Interviewer: The target is an endonuclease from a Thermoproteota archaeon, and the binder is a 71-residue minibinder.
Target sequence: MEIKEKGKKYERELVELLKKYGWHSRRIPASLLDVIATKNDRIAVFEVKFTKEEKIKILKEQVANLYDWLSFFSYYPKKEAIIAVKFKRKGWKFINVKEIKDYSISCDMINTWIPWE
Starting binder sequence: GKAAEMREFIKLLERLAAEGKLSRAAKEMMELLKETEGATDEYGENDPDGQFMFALMKPFKAYVEEKILNQ

Here is the predicted structure of the unmutated complex.
Amino acid sequence: MEIKEKGKKYERELVELLKKYGWHSRRIPASLLDVIATKNDRIAVFEVKFTKEEKIKILKEQVANLYDWLSFFSYYPKKEAIIAVKFKRKGWKFINVKEIKDYSISCDMINTWIPWE
Amino acid sequence: GKAAEMREFIKLLERLAAEGKLSRAAKEMMELLKETEGATDEYGENDPDGQFMFALMKPFKAYVEEKILNQ
Repeated sequence: MEIKEKGKKYERELVELLKKYGWHSRRIPASLLDVIATKNDRIAVFEVKFTKEEKIKILKEQVANLYDWLSFFSYYPKKEAIIAVKFKRKGWKFINVKEIKDYSISCDMINTWIPWE
Repeated sequence: GKAAEMREFIKLLERLAAEGKLSRAAKEMMELLKETEGATDEYGENDPDGQFMFALMKPFKAYVEEKILNQ
């Protein structure tokens, strides 16, 4: 499907961006989790979205899956669950989701996570 | 070596999955390890992808031992 191929494109774009800033990262095929990455004592797991709209809704079930994956890595001092949204022609937004709840993410929100730190 | 260790752990995971003891996310991690097992053997210690996945396996193995087997 064309939509599936666009999702893979942005997952690959995120992986390349993360690698540029020193993360080890890869896509996870056939999984609800899209991308996993590590840098030093940090591990981050990502849900990747693309939209033509100015906002997108993220369901709490998608956030819960991120935390299911993070639960495997209790020895990492810094464990982060990230929603990464590519807004068409407006760039990436990165939100650290610290609670399992629904989120509405807009293109004009302030990032609460960034790959270059 | 690393490939043999990963292979043996994958067999344990397959058994636990068959026993209904793995969550969906744990099964997804198992499948990821299975996908990269051959890359670890083929490229050895210089394969960044295989090295990355072996490094992720170690904490996951500890999780399985503590939360699934430690019963």

Designer: Every structure and outcome we discuss is computed by a prediction model, and none has been tested in the lab.

Interviewer: The first candidate carries three mutations: L to K at position 32, L to I at position 56 and Y to W at position 63. Is it affinity-enhancing, affinity-reducing or neutral?

Designer: Affinity-reducing, by a large predicted margin, so the starting design stays the current lead. There, the binder's L32 packs on target R26 and I28, L56 on target I36 and F73, and Y63 on target S71 and F72. The candidate has no reliably predicted placement, so its new contacts can't be read. Lysine may suit position 32 poorly, since it puts a positive charge near target R26, but the three mutations can't be separated.

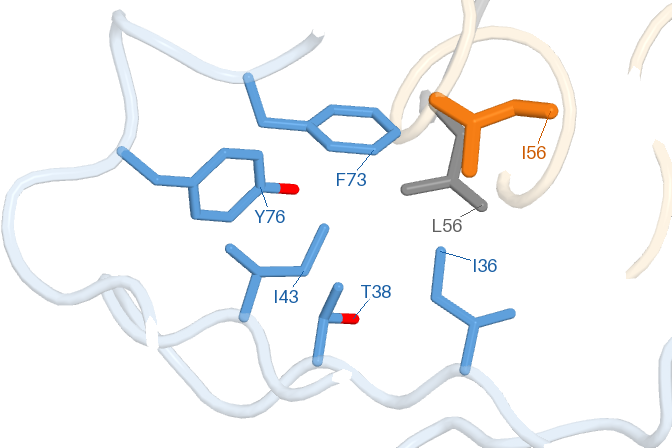
L to I at position 56, laid onto the earlier design's pose, with the old side chain gray, the new one orange and target I36, T38, I43, F73 and Y76 blue. In every panel, a dashed line is a polar contact in that particular model; the discussion ignores those that don't recur across predictions.

Interviewer: Next, E to I at position 28, E to A at position 35 and F to L at position 52, together. Does that damage binding?

Designer: It does; predicted binding suffers badly, and the lead is unchanged. On helix 2, E28 hydrogen-bonds to target S31, W69 and the backbone of L32, while E35 forms a salt bridge with target R26. On helix 3, F52 packs on target H24, S25, R26, I36 and T38. Isoleucine and alanine can't replace the charge or the hydrogen bonds, which probably hurts. The model is unsure where this candidate sits, and no single mutation can be blamed.

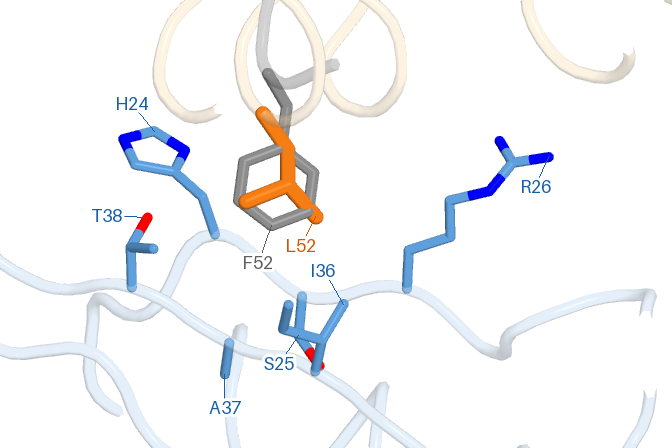
F to L at position 52, with target H24, S25, R26, I36, A37 and T38.

Interviewer: Suppose the current lead acquires R to I at position 24, E to H at position 28 and Y to K at position 63. Which way would binding move?

Designer: Downward, most likely, and a long way. The lead stays. In it, R24 packs on target L32, E28 makes the hydrogen bonds I just described, and Y63 covers target S71 and F72. Again the predicted pose is too uncertain to show what replaces them. One plausible factor is that lysine gives up the aromatic ring facing target F72, but the other two changes may matter as much.

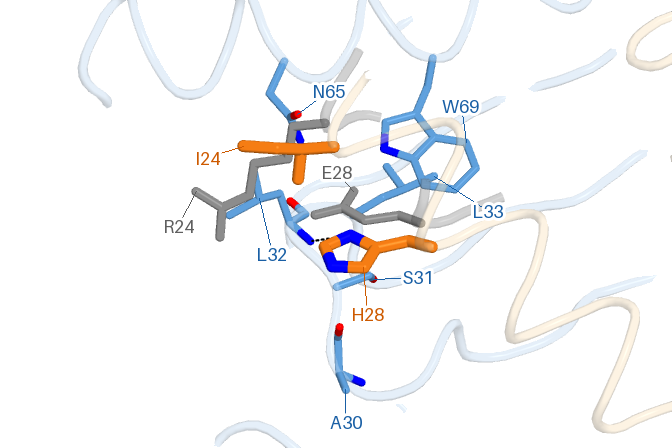
R to I at position 24 and E to H at position 28, with target A30, S31, L32, L33, N65 and W69.

Interviewer: Now a single mutation, F to Y at position 52. What happens to binding?

Designer: It gets much weaker in the prediction, and the lead is kept. The tyrosine still packs on target H24 and T38, and it gains hydrogen bonds to T38 and to the backbone of H24 and T38. But it loses packing on target S25, R26 and I36, and the binder's L56 also loses I36. The likely reason is that the added hydroxyl is polar where the phenylalanine was purely greasy, and the new hydrogen bonds don't make up for the lost packing.

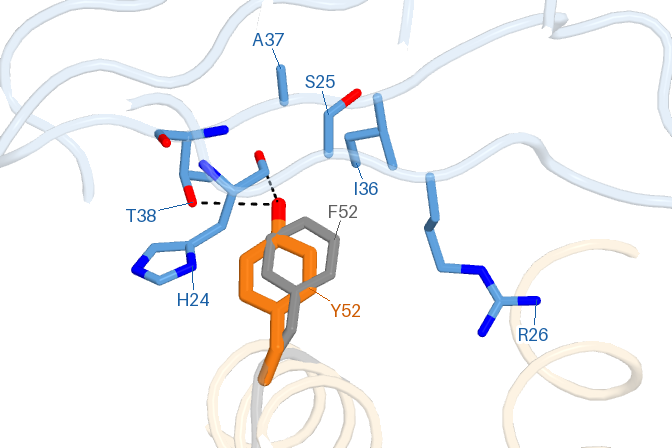
F to Y at position 52, with target H24, S25, R26, I36, A37 and T38.

Interviewer: Then Y to N at position 63, alone. Would that disrupt binding?

Designer: Yes, binding is severely disrupted in the model, and the lead stands. Asparagine does find partners: it hydrogen-bonds to target S74 and the backbone of F72, and still packs on F72. Nearby, the binder's P59 gains target Y76. What goes is the contact with S71 and the aromatic ring itself. That loss of greasy surface may be what costs so much.

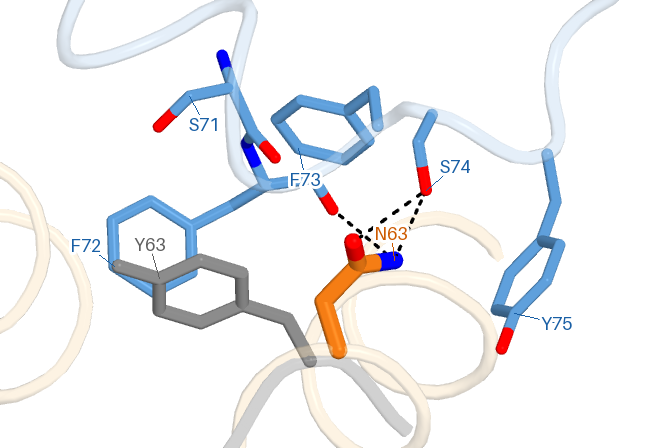
Y to N at position 63, with target S71, F72, F73, S74 and Y75.

Interviewer: Next, R to E at position 24, F to L at position 52 and E to D at position 66. Does this reduce the binder's affinity?

Designer: Yes, it's predicted to reduce it sharply, so nothing carries forward. R24 packs on target L32, F52 fills its pocket around target I36 and T38, and E66 only grazes target Y75. With no trustworthy pose, the new contacts are unknown. Leucine is smaller than phenylalanine and has no ring, so it may fill the pocket less well, though the charge reversal at position 24 could also contribute.

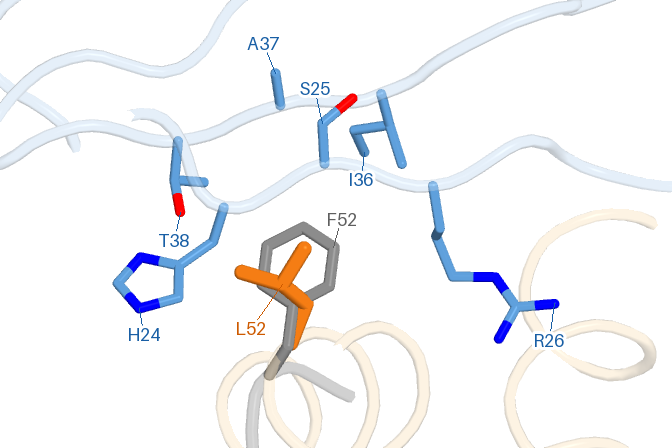
F to L at position 52, laid onto the earlier design's pose, with target H24, S25, R26, I36, A37 and T38.

Interviewer: How would you classify M to A at position 53?

Designer: Affinity-reducing, as predicted, though less drastically than the earlier failures. The lead doesn't change. M53, on helix 3, packs on target R26, and alanine makes no lasting contact with the target, probably because it's too short. The salt bridge from the binder's D49 to target R26 disappears too. M29 picks up target F72 and F73, but that doesn't rescue the candidate.

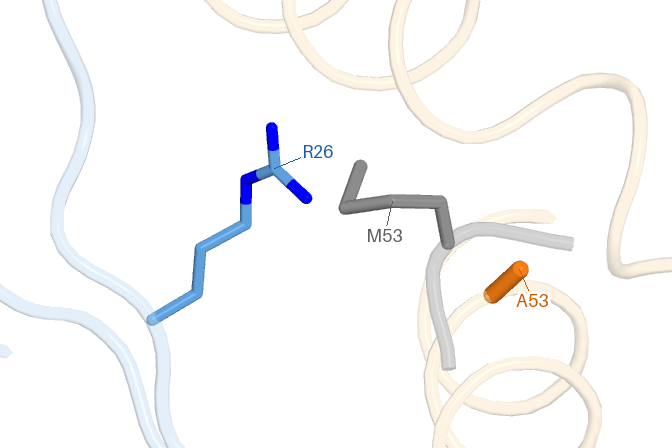
M to A at position 53, with target R26.

Interviewer: And F to D at position 60? Does it damage binding?

Designer: It does; modelled binding suffers heavily, and the lead remains. F60 sits on helix 3 and packs on target F72. Aspartate is smaller and negatively charged, a poor match for an aromatic, nonpolar neighbour. The model can't settle on a pose, so the replacement contacts stay unknown.

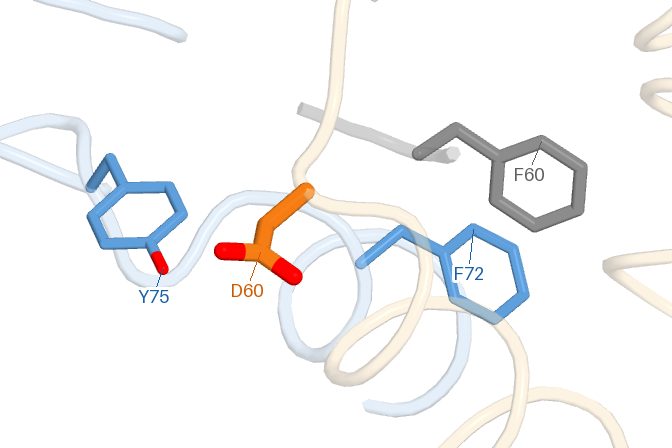
F to D at position 60, laid onto the earlier design's pose, with target F72 and Y75.

Interviewer: If the lead acquires P to I at position 59, which direction would binding move?

Designer: Strongly downward, most likely, so proline stays. The contacts don't really explain why. Isoleucine keeps the packing on target F73 and adds Y76, and the binder's T36 gains target R26. The only listed loss is F52's contact with target I36, which seems small for so large a predicted drop.

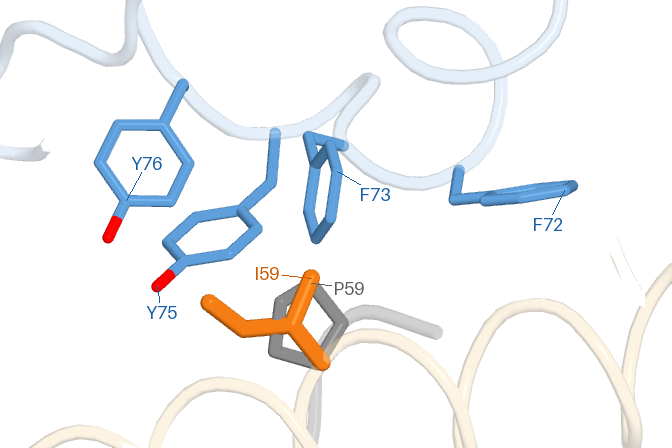
P to I at position 59, with target F72, F73, Y75 and Y76.

Interviewer: What happens if we go with A to E at position 4, K to L at position 27 and G to K at position 38?

Designer: Nothing much; predicted binding is roughly unchanged, and the lead is retained. None of these positions steadily touches the target, before or after, which fits the flat result. The binder's L32 loses its packing on target R26, and D49 loses its salt bridge there, without a visible penalty.

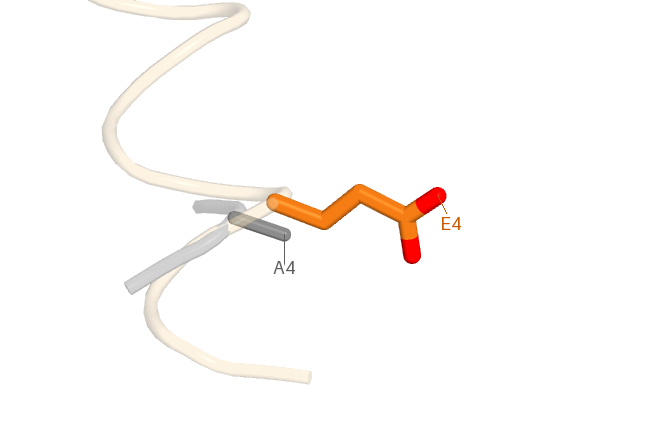
A to E at position 4, with no target residue close enough to be drawn.

Interviewer: Back to position 59, this time P to S. Would it disrupt binding?

Designer: No, it's predicted to enhance binding, and this candidate becomes the current lead. Serine still packs on target F73, adds Y75, and hydrogen-bonds to the backbone of target F72, S74 and Y75. Being small and polar, it can probably use backbone groups that proline's side chain can't. Elsewhere, R24 gains a hydrogen bond to target S31, while D49 loses its salt bridge with target R26.

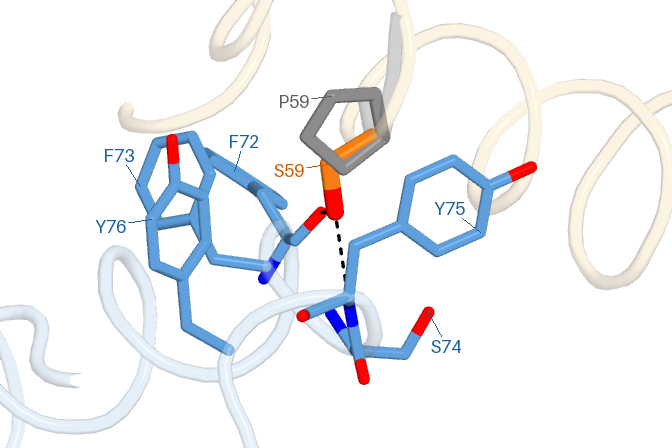
P to S at position 59, with target F72, F73, S74, Y75 and Y76.

Interviewer: With serine in place, does T to I at position 40 reduce affinity?

Designer: No, the prediction leaves it about as it is, and the lead doesn't change. Position 40 is on helix 2 and makes no steady target contact with either residue. Swapping a polar side chain for a greasy one there probably has little to act on.

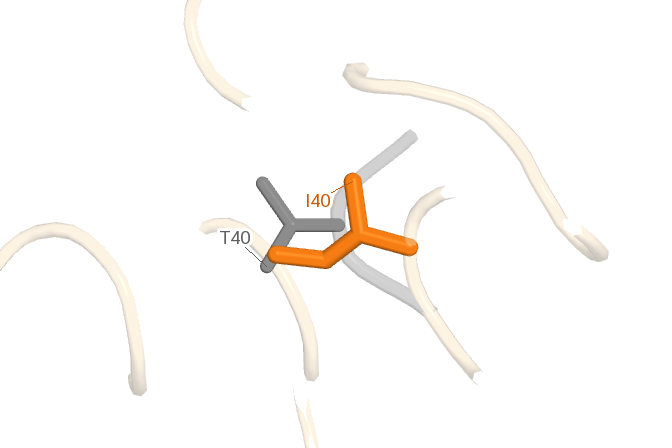
T to I at position 40, with no target residue close enough to be drawn.

Interviewer: Classify this trio: R to K at position 24, Q to K at position 51 and K to E at position 58.

Designer: Neutral, according to the model, so the lead holds. Lysine at position 24 keeps both the hydrogen bond to target S31 and the packing on target L32, plausibly because it's also long and positively charged. Position 51 touches nothing, and position 58 only brushes target Y75 either way.

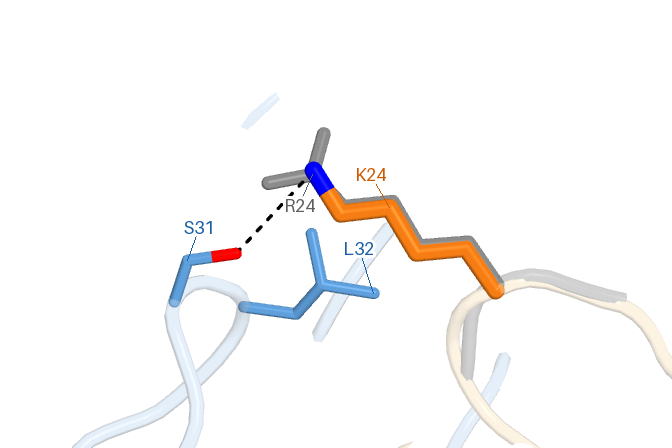
R to K at position 24, with target S31 and L32.

Interviewer: A to E at position 4 returns, now alone. Does it damage binding?

Designer: It doesn't; computed binding is stable, and the lead stays put. Position 4 is on helix 1, away from the target, and neither residue makes a steady contact. The added charge probably has no partner to help or offend.

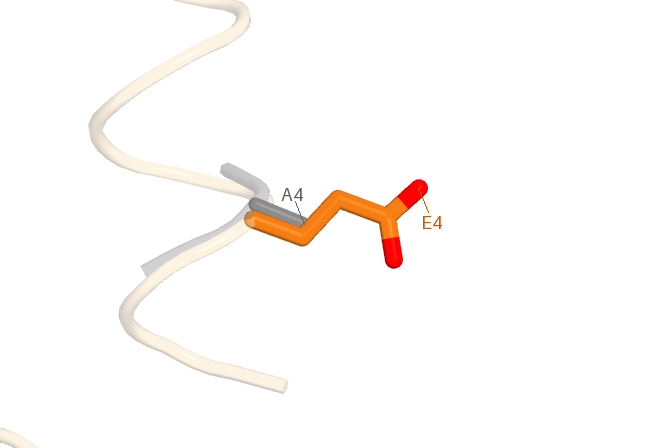
A to E at position 4 by itself, with no target residue close enough to be drawn.

Interviewer: Say the lead acquires L to F at position 56. Which way does binding go?

Designer: Downward, most likely, so leucine stays. Phenylalanine keeps target I36 and F73 and gains T38 and I43, but it loses Y76, and the neighbouring F52 loses target S25. The larger ring may crowd a spot that leucine fits, since extra contacts alone don't bring a gain.

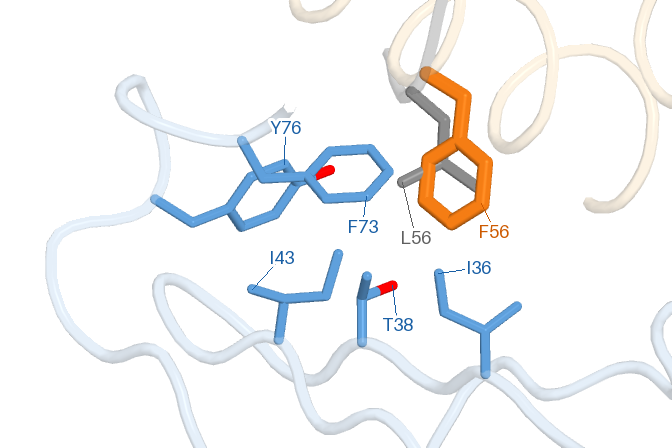
L to F at position 56, with target I36, T38, I43, F73 and Y76.

Interviewer: What happens with K to D at position 2, T to I at position 40 and G to I at position 50?

Designer: Predicted binding improves, and all three mutations carry forward into a new lead. None of them steadily touches the target, so any benefit is indirect. The binder's D49 gains a salt bridge with target K19 and M53 regains target R26, while E35 loses its packing on P29. The change at position 40 was neutral alone, but nothing separates the other two, and the contacts don't say which matters.

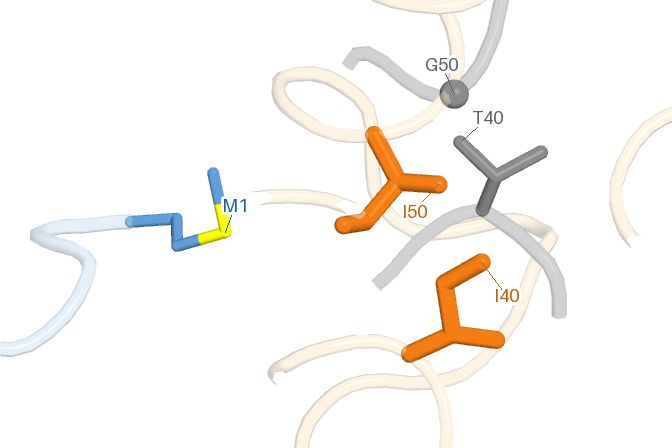
T to I at position 40 and G to I at position 50, with target M1.

Interviewer: On that lead, would E to F at position 35, A to F at position 39 and S to W at position 59 disrupt binding?

Designer: Yes, binding is predicted to be weaker, and the lead is kept. Phenylalanine at position 35 has no charge, so the salt bridge with target R26 goes. Tryptophan at position 59 packs on target F73, Y75 and Y76 but loses serine's hydrogen bonds to the backbone of S74 and Y75. Position 39 touches nothing. D49 also loses target K19. The blame can't be divided among the three.

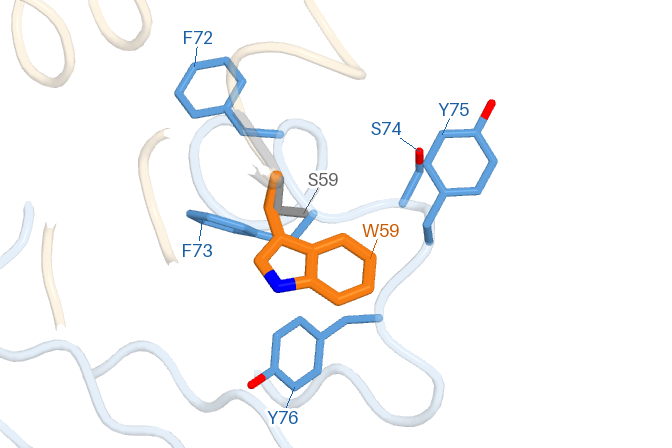
S to W at position 59, with target F72, F73, S74, Y75 and Y76.

Interviewer: So which design finishes as the best?

Designer: The one with D at position 2, I at positions 40 and 50, and S at position 59. It's predicted to be far better than the starting design.
Final binder sequence: GDAAEMREFIKLLERLAAEGKLSRAAKEMMELLKETEGAIDEYGENDPDIQFMFALMKSFKAYVEEKILNQ

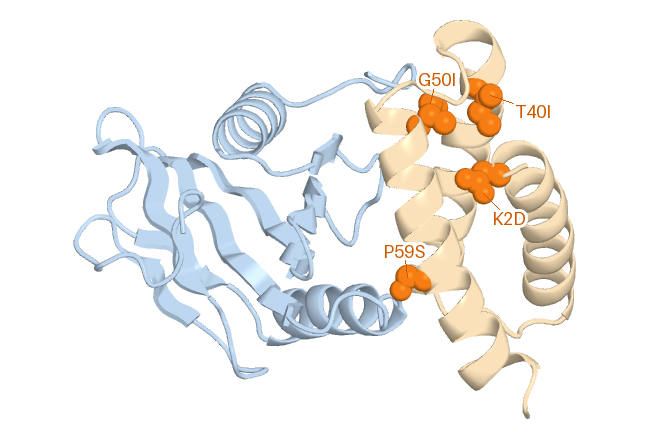
The whole final complex, with the target pale blue, the binder pale orange and the side chains that differ from the start shown as orange spheres.

Interviewer: What does this target want from a binder?

Designer: The predictions favor a greasy face on helix 3. Position 52 wants phenylalanine: tyrosine fails alone, and leucine fails in both combinations that include it. Position 60 wants an aromatic residue against target F72, not a negative charge. Position 56 favors leucine over phenylalanine, and position 53 a side chain long enough to reach target R26. Position 63 favors tyrosine over asparagine; tryptophan and lysine appear only in failing combinations.

Position 59 is different. It favors small, polar serine, which reaches the target's backbone. Proline is weaker and isoleucine weaker still, while tryptophan is tried only alongside other changes.

On helix 2, a long positive residue suits position 24, and glutamates at 28 and 35 seem worth keeping for their hydrogen bonds and salt bridge, though their replacements are never tested alone. The salt bridges from D49 come and go, so they look helpful at most.

Avoid putting charge or extra polarity into the greasy contacts, and don't count contacts as proof of gain. Positions away from the target, such as 4 and 40, tolerate change, and the combination at 2, 40 and 50 suggests such sites can sometimes help indirectly.